# Minibinder variants against a Chloroflexota YlbF family regulator

Target sequence: MIDIAENDLEITPKSIVLKSARDFTQKLTETPQYVEFIKAHIEFRGDTEAQQIQQNYQKKQAALRAVLMLNAASEEERLELLVLQEQFNKRPSVIRYINAQSDFIVVCQEIGDLLSKELGIDFAAACKTGGCCG

Starting binder sequence: MTLKERIAERLGISEEELQRLLDEQRETFSIHKREGGSPGTDKEFVKIFLEVFAENVGPELAKKLLERLKNN

A model of the two together, with the target as the first chain:
């Protein structure tokens, strides 16, 4: 009997891992959680008032950087930042986006836990030791 | 309810389809480990997987996942 090497051209151990990872993560992008994240992201980016509030918060925070570092910001200055943050976090588009992001990340964490169990590796531990790309 | 059952439910796929995907990952990891054979081989597999994940889902979600994993 003639042994025939794997017949896929240019297949290497690394290319096999890349192909498998693409196939698997493509399945993740087909989940309802990912589809909801995409819809929420589009809604969030289209909420011009949310974008303006976020921009105002960033500008105010940058303008107050020195006094905040010195713990010298007035009560009014601190309240202005809190009001902007609360206004931002209360917007439906922001809530939907944050919830959709969290839901998808939870799915990924659960799948990472399952993969860790099935493969005998620890996805989280491998990331914590600085081996993951950022 | 088992972890596998819960994940299949959340993904909206059958347990049989989930098992097929897991079997594919197990075979791929076996090949990778056979070729690598060192303590760093597991980290390389995870790194490649997360890099492909970032390409498919976008840098924002990938960054958030990495932040969650590092903080556990």
């Amino acid at each position: 009997m003639i042994d025939i090497a794997e017949n896929d051209l240019e297949i290497t151990p690394k290319s096999i891992v890349l192909k498998s990872a693409r196939d698997f993560t493509q399945k993740l992008t087909e989940t309802p959680q990912y589809v909801e994240f995409i819809k929420a992201h589009i809604e969030f980016r289209g909420d011009t008032e949310a974008q303006q509030i976020q921009q105002n918060y960033q500008k105010k925070q940058a303008a107050l950087r020195a006094v905040l570092m010195l713990n010298a910001a007035s009560e009014e200055e601190r309240l202005e930042l809190l009001v902007l943050q609360e206004q931002f976090n209360k917007r439906p588009s922001v809530i939907r986006y944050i919830n959709a992001q969290s839901d998808f990340i939870v799915v990924c964490q659960e799948i990472g836990d399952l993969l860790s169990k099935e493969l005998g590796i620890d996805f989280a531990a491998a990331c914590k030791t600085g081996g993951c790309c950022g | 309810m088992t972890l596998k059952e819960r994940i299949a439910e959340r993904l909206g796929i059958s347990e049989e389809e989930l098992q097929r995907l897991l079997d594919e990952q197990r075979e791929t990891f076996s090949i990778h480990k056979r070729e690598g054979g060192s303590p760093g081989t597991d980290k390389e597999f995870v790194k490649i997987f997360l890099e492909v994940f970032a390409e498919n889902v976008g840098p924002e979600l990938a960054k958030k996942l990495l932040e969650r994993l590092k903080n556990n």

All structures and binding effects described here are computed predictions, and none is measured.

## Contacts with the target's C-terminal tail

Round 1 introduces L50R/E51L/K64D, and the variant is predicted to bind worse than the starting design. Binder Leu50 and Glu51 originally rest against target Cys132 and Cys133, and binder Lys64 against target Gln101. The variant cannot be placed reliably, so the effects of its three charge changes remain unresolved.

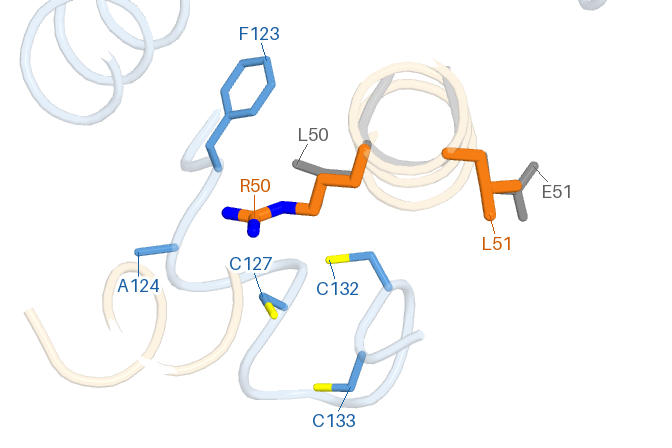
L50R/E51L near target Cys127, Cys132 and Cys133, with old side chains in gray, new ones in orange and target residues in blue. The close-ups each come from a single predicted structure, whose polar contacts are dashed; the text follows the consensus of the predictions, so the two can differ.

With K70E in round 2, predicted affinity falls. Binder Lys70, on helix 4, only grazes target Cys127 and Lys128. The charge reversal leaves the binding geometry uncertain, and such faint contacts do not explain the loss.

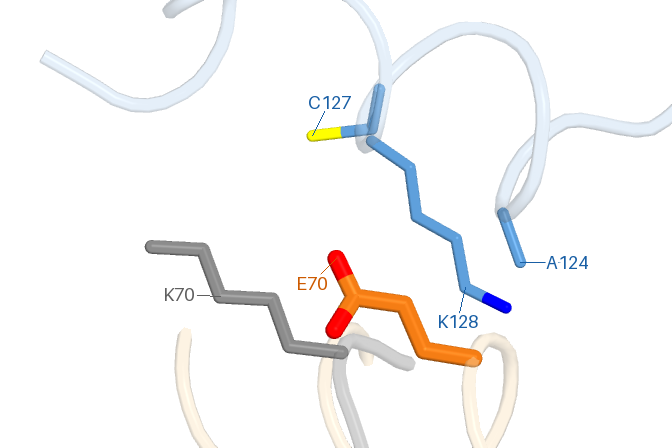
K70E beside target Ala124, Cys127 and Lys128.

## The edges of the interface

Round 3 tests E17D, which leaves predicted binding about the same. Binder Glu17, on helix 2, brushes target Lys27, while the shorter aspartate has no persistent partner. That marginal contact appears to contribute little.

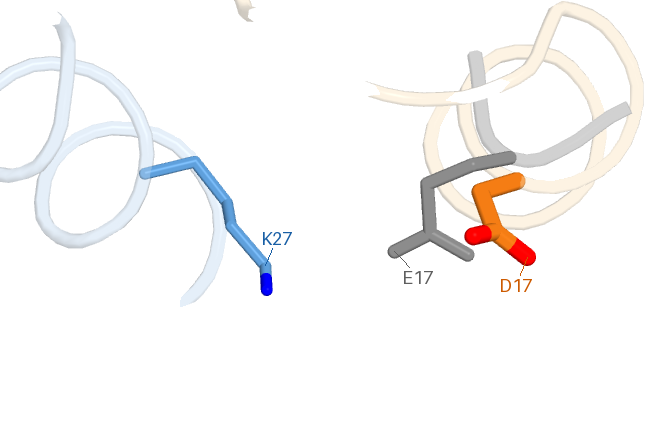
E17D near target Lys27.

K47T/E60N, in round 4, is predicted to bind worse. Binder Lys47 lies at the fringe of target Gly131 and Cys133, and binder Glu60 hydrogen-bonds to target Tyr97. Disturbing that bond could be costly, but the variant has no dependable pose and neither edit is tested alone. The starting design remains the current lead.

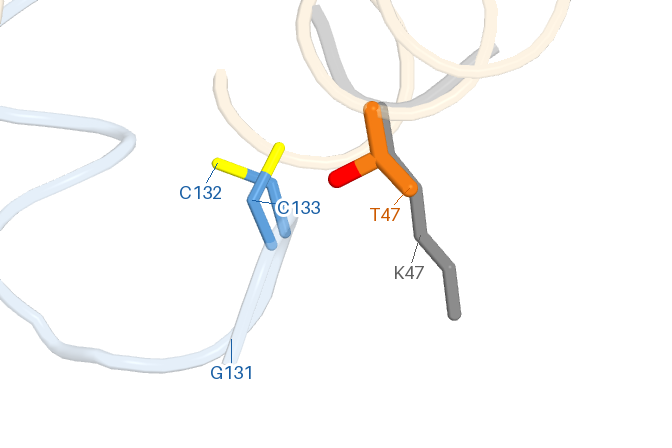
K47T near target Gly131, Cys132 and Cys133.

## Along the target helix from Gln101 to Leu119

Round 5 makes I7V/L65F, and predicted affinity rises sharply, so this variant becomes the current lead. On binder helix 1, Val7 keeps the isoleucine's contacts with target Glu110, Ile111 and Leu114. On helix 4, Phe65 retains target Ile105 and Cys108 and also reaches Gln109. The aromatic ring may cover this largely nonpolar patch more fully, although the credit belongs to the pair. Elsewhere, binder Glu60 gains packing against target Tyr97, while binder Lys4 loses its salt bridge to target Glu118 and binder Phe53 parts from target Phe104.

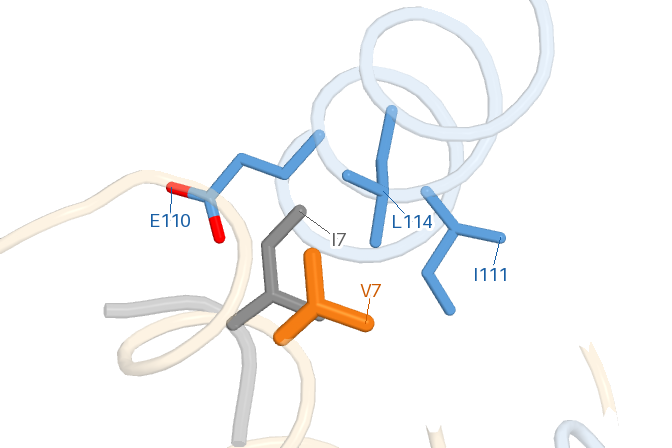
I7V against target Glu110, Ile111 and Leu114.

In round 6, L61Y is predicted to bind far worse. Binder Leu61, on helix 4, sits among target Tyr34, Phe37, Gln101 and Phe104. No reliable placement emerges with tyrosine, whose larger ring and polar hydroxyl plausibly fit poorly in this aromatic pocket.

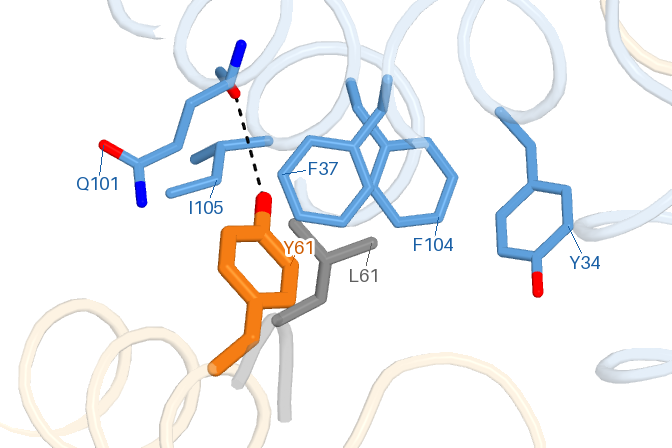
L61Y among target Tyr34, Phe37, Gln101 and Phe104.

Round 7 combines R26T/E51F/K64D, and predicted affinity falls steeply. In the current lead, binder Arg26 forms a salt bridge with target Glu118, binder Glu51 skims target Cys133, and binder Lys64 lies along target Gln101 and Ile105. Threonine cannot form that bridge, and aspartate lacks lysine's long aliphatic stem. Either could matter, but the modelled complex is too uncertain to say.

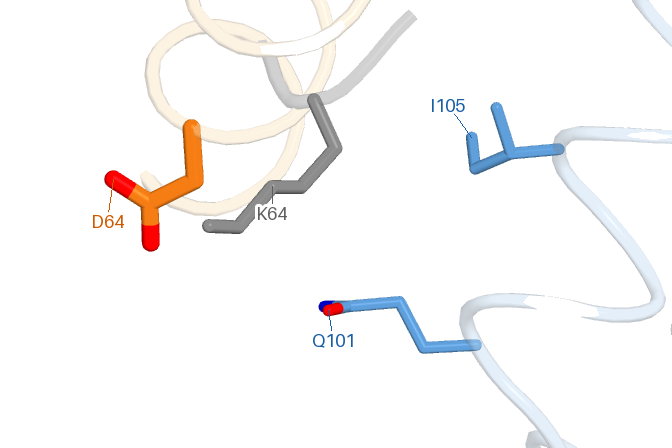
K64D, laid onto the earlier design's pose, beside target Gln101 and Ile105.

The round 8 variant, E51A/E55T/L61V, is also predicted to bind much worse. Binder Glu51 and Glu55 have little or no hold on the target, whereas Leu61 occupies the aromatic pocket. The edits remove two negative charges and shorten a pocket side chain together, and without a trustworthy pose the loss cannot be traced to any one.

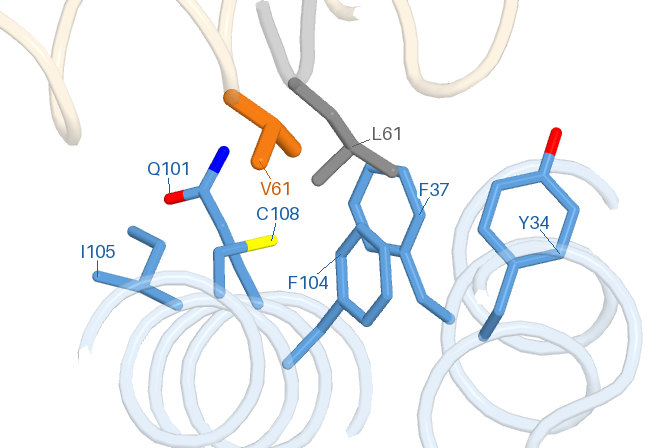
L61V with target Tyr34, Phe37, Phe104 and Ile105.

## Around target Cys127 and Lys128

L66Y/K70V, in round 9, leaves predicted affinity essentially unchanged. Binder Tyr66 reaches target Cys132 and Cys133, where leucine has no lasting contact, and binder Val70 keeps target Cys127 while adding Lys128. A hydrogen bond from binder Glu60 to target His41 disappears. The added contacts bring no net benefit, and the edits are not kept.

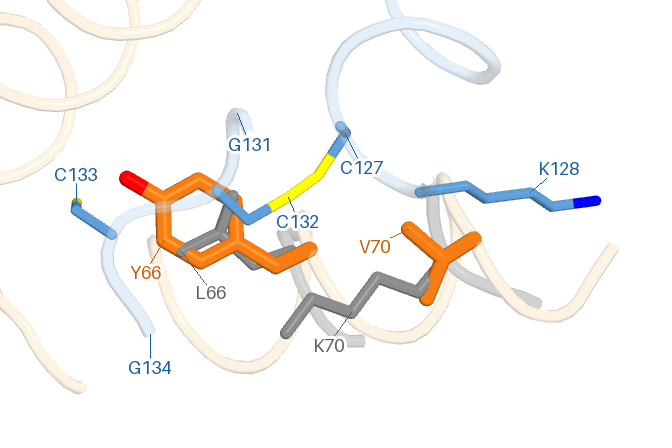
L66Y/K70V near target Cys127, Lys128, Cys132 and Cys133.

Round 10 brings F29Y/E35Y/N72Q, which is predicted to bind better and becomes the current lead. On binder helix 2, the partners are unchanged: target Leu119 and Ile121 for Tyr29, and target Pro13 for Tyr35. At the binder's C-terminus, Gln72 preserves a backbone hydrogen bond to target Lys128 and newly touches Ala124, perhaps through its greater length. Binder Leu66 also picks up target Cys132. No single edit can be credited.

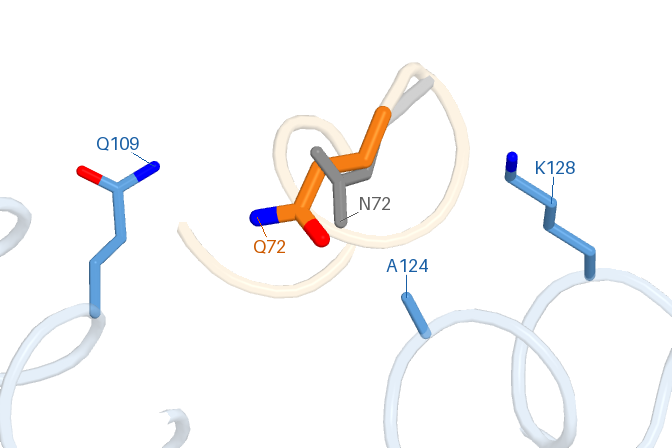
N72Q with target Gln109, Ala124 and Lys128.

## The patches at target Arg22 and Glu110

Round 11 tests V52A alone, and predicted affinity rises. On binder helix 3, Val52 contacts target Leu18, Ala21 and Arg22. Alanine keeps only the latter two, while binder Asn56 gains target Gln26. A small, unbranched side chain may let the helices settle together more comfortably. The edit joins the current lead.

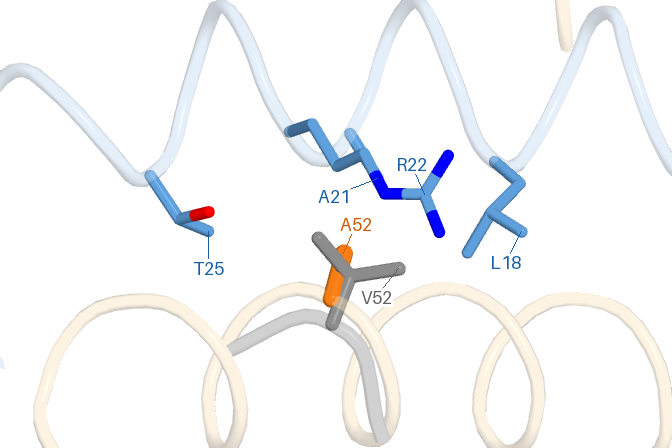
V52A facing target Leu18, Ala21, Arg22 and Thr25.

After R6Q/L18I in round 12, predicted binding holds level, and the current lead stands. The salt bridge and packing between binder Arg6 and target Glu110 give way to a glutamine hydrogen bond, and binder Ile18 meets target Leu114 as leucine does. New contacts elsewhere, including a salt bridge from binder Glu17 to target Lys27, may compensate.

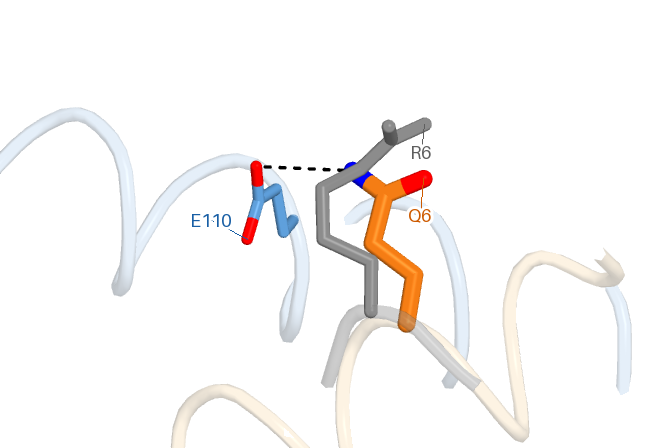
R6Q beside target Glu110.

Round 13 pairs A52E/Q72V, and the variant is predicted to bind far worse. Binder Glu52 reaches target Leu18 and forms a salt bridge with Arg22, but binder Val72 loses the backbone bond to target Lys128 and most contact with Ala124. Binder Tyr29 and Ile31 also separate from target Leu119 and Ile16. Crowding at position 52, a loosened terminus or both may outweigh the new charge pair.

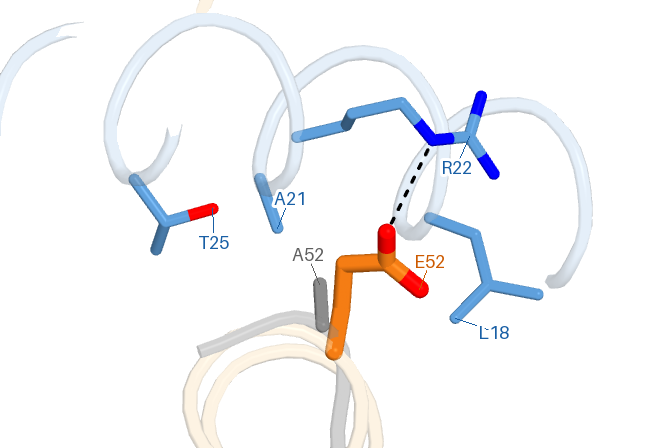
A52E opposite target Leu18, Ala21, Arg22 and Thr25.

A52G, in round 14, is predicted to bind about as well as the current lead and is not carried forward. Glycine only skirts target Ala21 and Arg22, against which alanine rests. Together with round 11, this suggests that small size matters more here than direct packing.

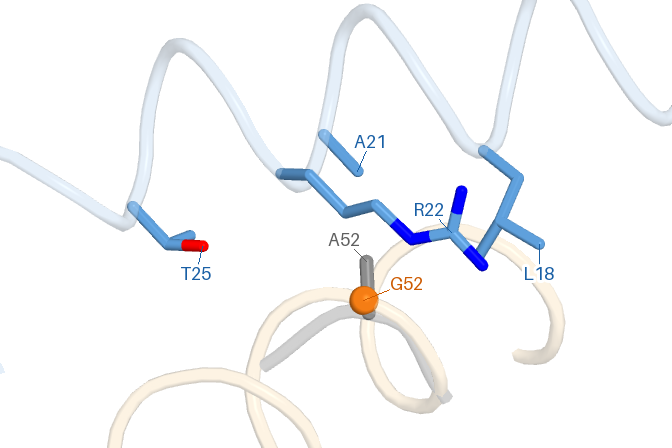
A52G near target Leu18, Ala21, Arg22 and Thr25.

## The aromatic pocket and binder helix 2

Round 15 isolates L61V, with no appreciable change in predicted affinity, so leucine stays. Binder Val61 keeps target Phe37 and Phe104, trading Tyr34 and Gln101 for Ile105, while the backbone of binder Val57 gains a hydrogen bond to target Tyr34. The pocket apparently accepts a smaller aliphatic residue. The round 8 loss may therefore reflect the other edits, their combination with valine or the earlier background.

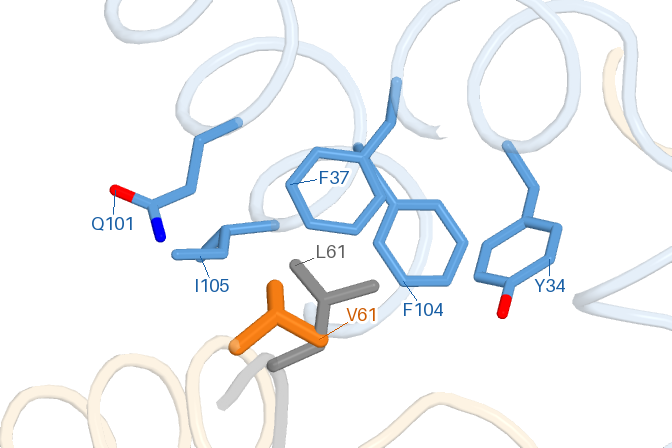
L61V among target Tyr34, Phe37, Gln101, Phe104 and Ile105.

Round 16 applies L21V/R26P/E51D, and predicted affinity falls by a wide margin. Binder Val21 holds target Phe24 but loses Lys27, binder Pro26 holds target Leu119 but loses the Glu118 salt bridge, and binder Asp51 stays peripheral. Proline may also distort helix 2, consistent with binder Gln25 leaving target Phe24 and binder Thr28 losing its hydrogen bond to target Ser20, although its effect is not isolated.

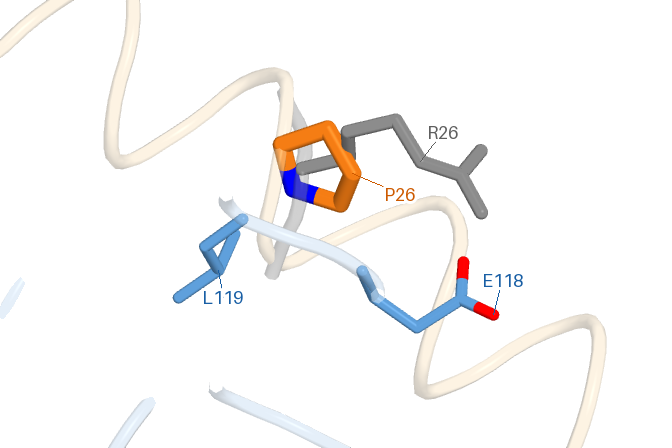
R26P beside target Glu118 and Leu119.

## The complete interface

The best design is the round 11 variant, carrying I7V/F29Y/E35Y/V52A/L65F/N72Q. It is predicted to bind far better than the starting design, with a confidently modelled interface.

Final binder sequence: MTLKERVAERLGISEEELQRLLDEQRETYSIHKRYGGSPGTDKEFVKIFLEAFAENVGPELAKKFLERLKNQ

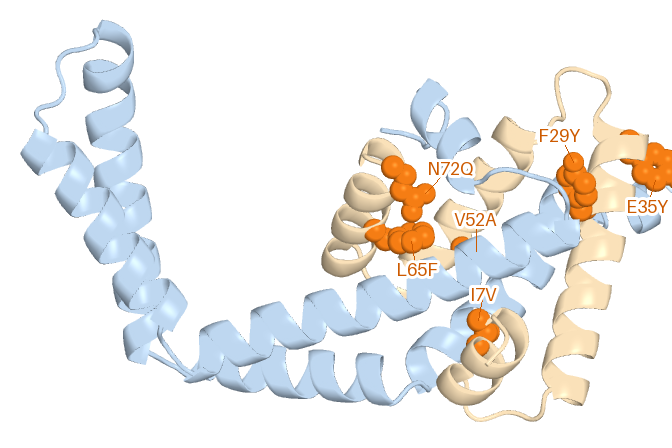
The final complex, with the target in pale blue, the binder in pale orange and side chains that differ from the start as orange spheres.

The predictions favor a broad hydrophobic face. Binder Phe45, Phe49 and Phe53, never edited here, cover target residues including Val17, Phe24 and Leu28. Position 52 is best kept small, as alanine or glycine, opposite target Ala21 and Arg22. Binder position 61 suits leucine or valine against target Phe37 and Phe104. Binder Phe65 with Val7 is favored as a pair, and Tyr29, Tyr35 and Gln72 as a group.

The favored design also keeps polar links from binder Gln25 and Thr28 to target Ser20, from binder Glu60 to target Tyr97, and from binder Arg26 to target Glu118. The predictions argue against tyrosine at binder position 61 and glutamate at 70. Replacing Arg26, or introducing Asp64, Glu52 or Val72, is disfavored too, though only on evidence from combined edits. An added contact or salt bridge does not by itself ensure higher predicted affinity.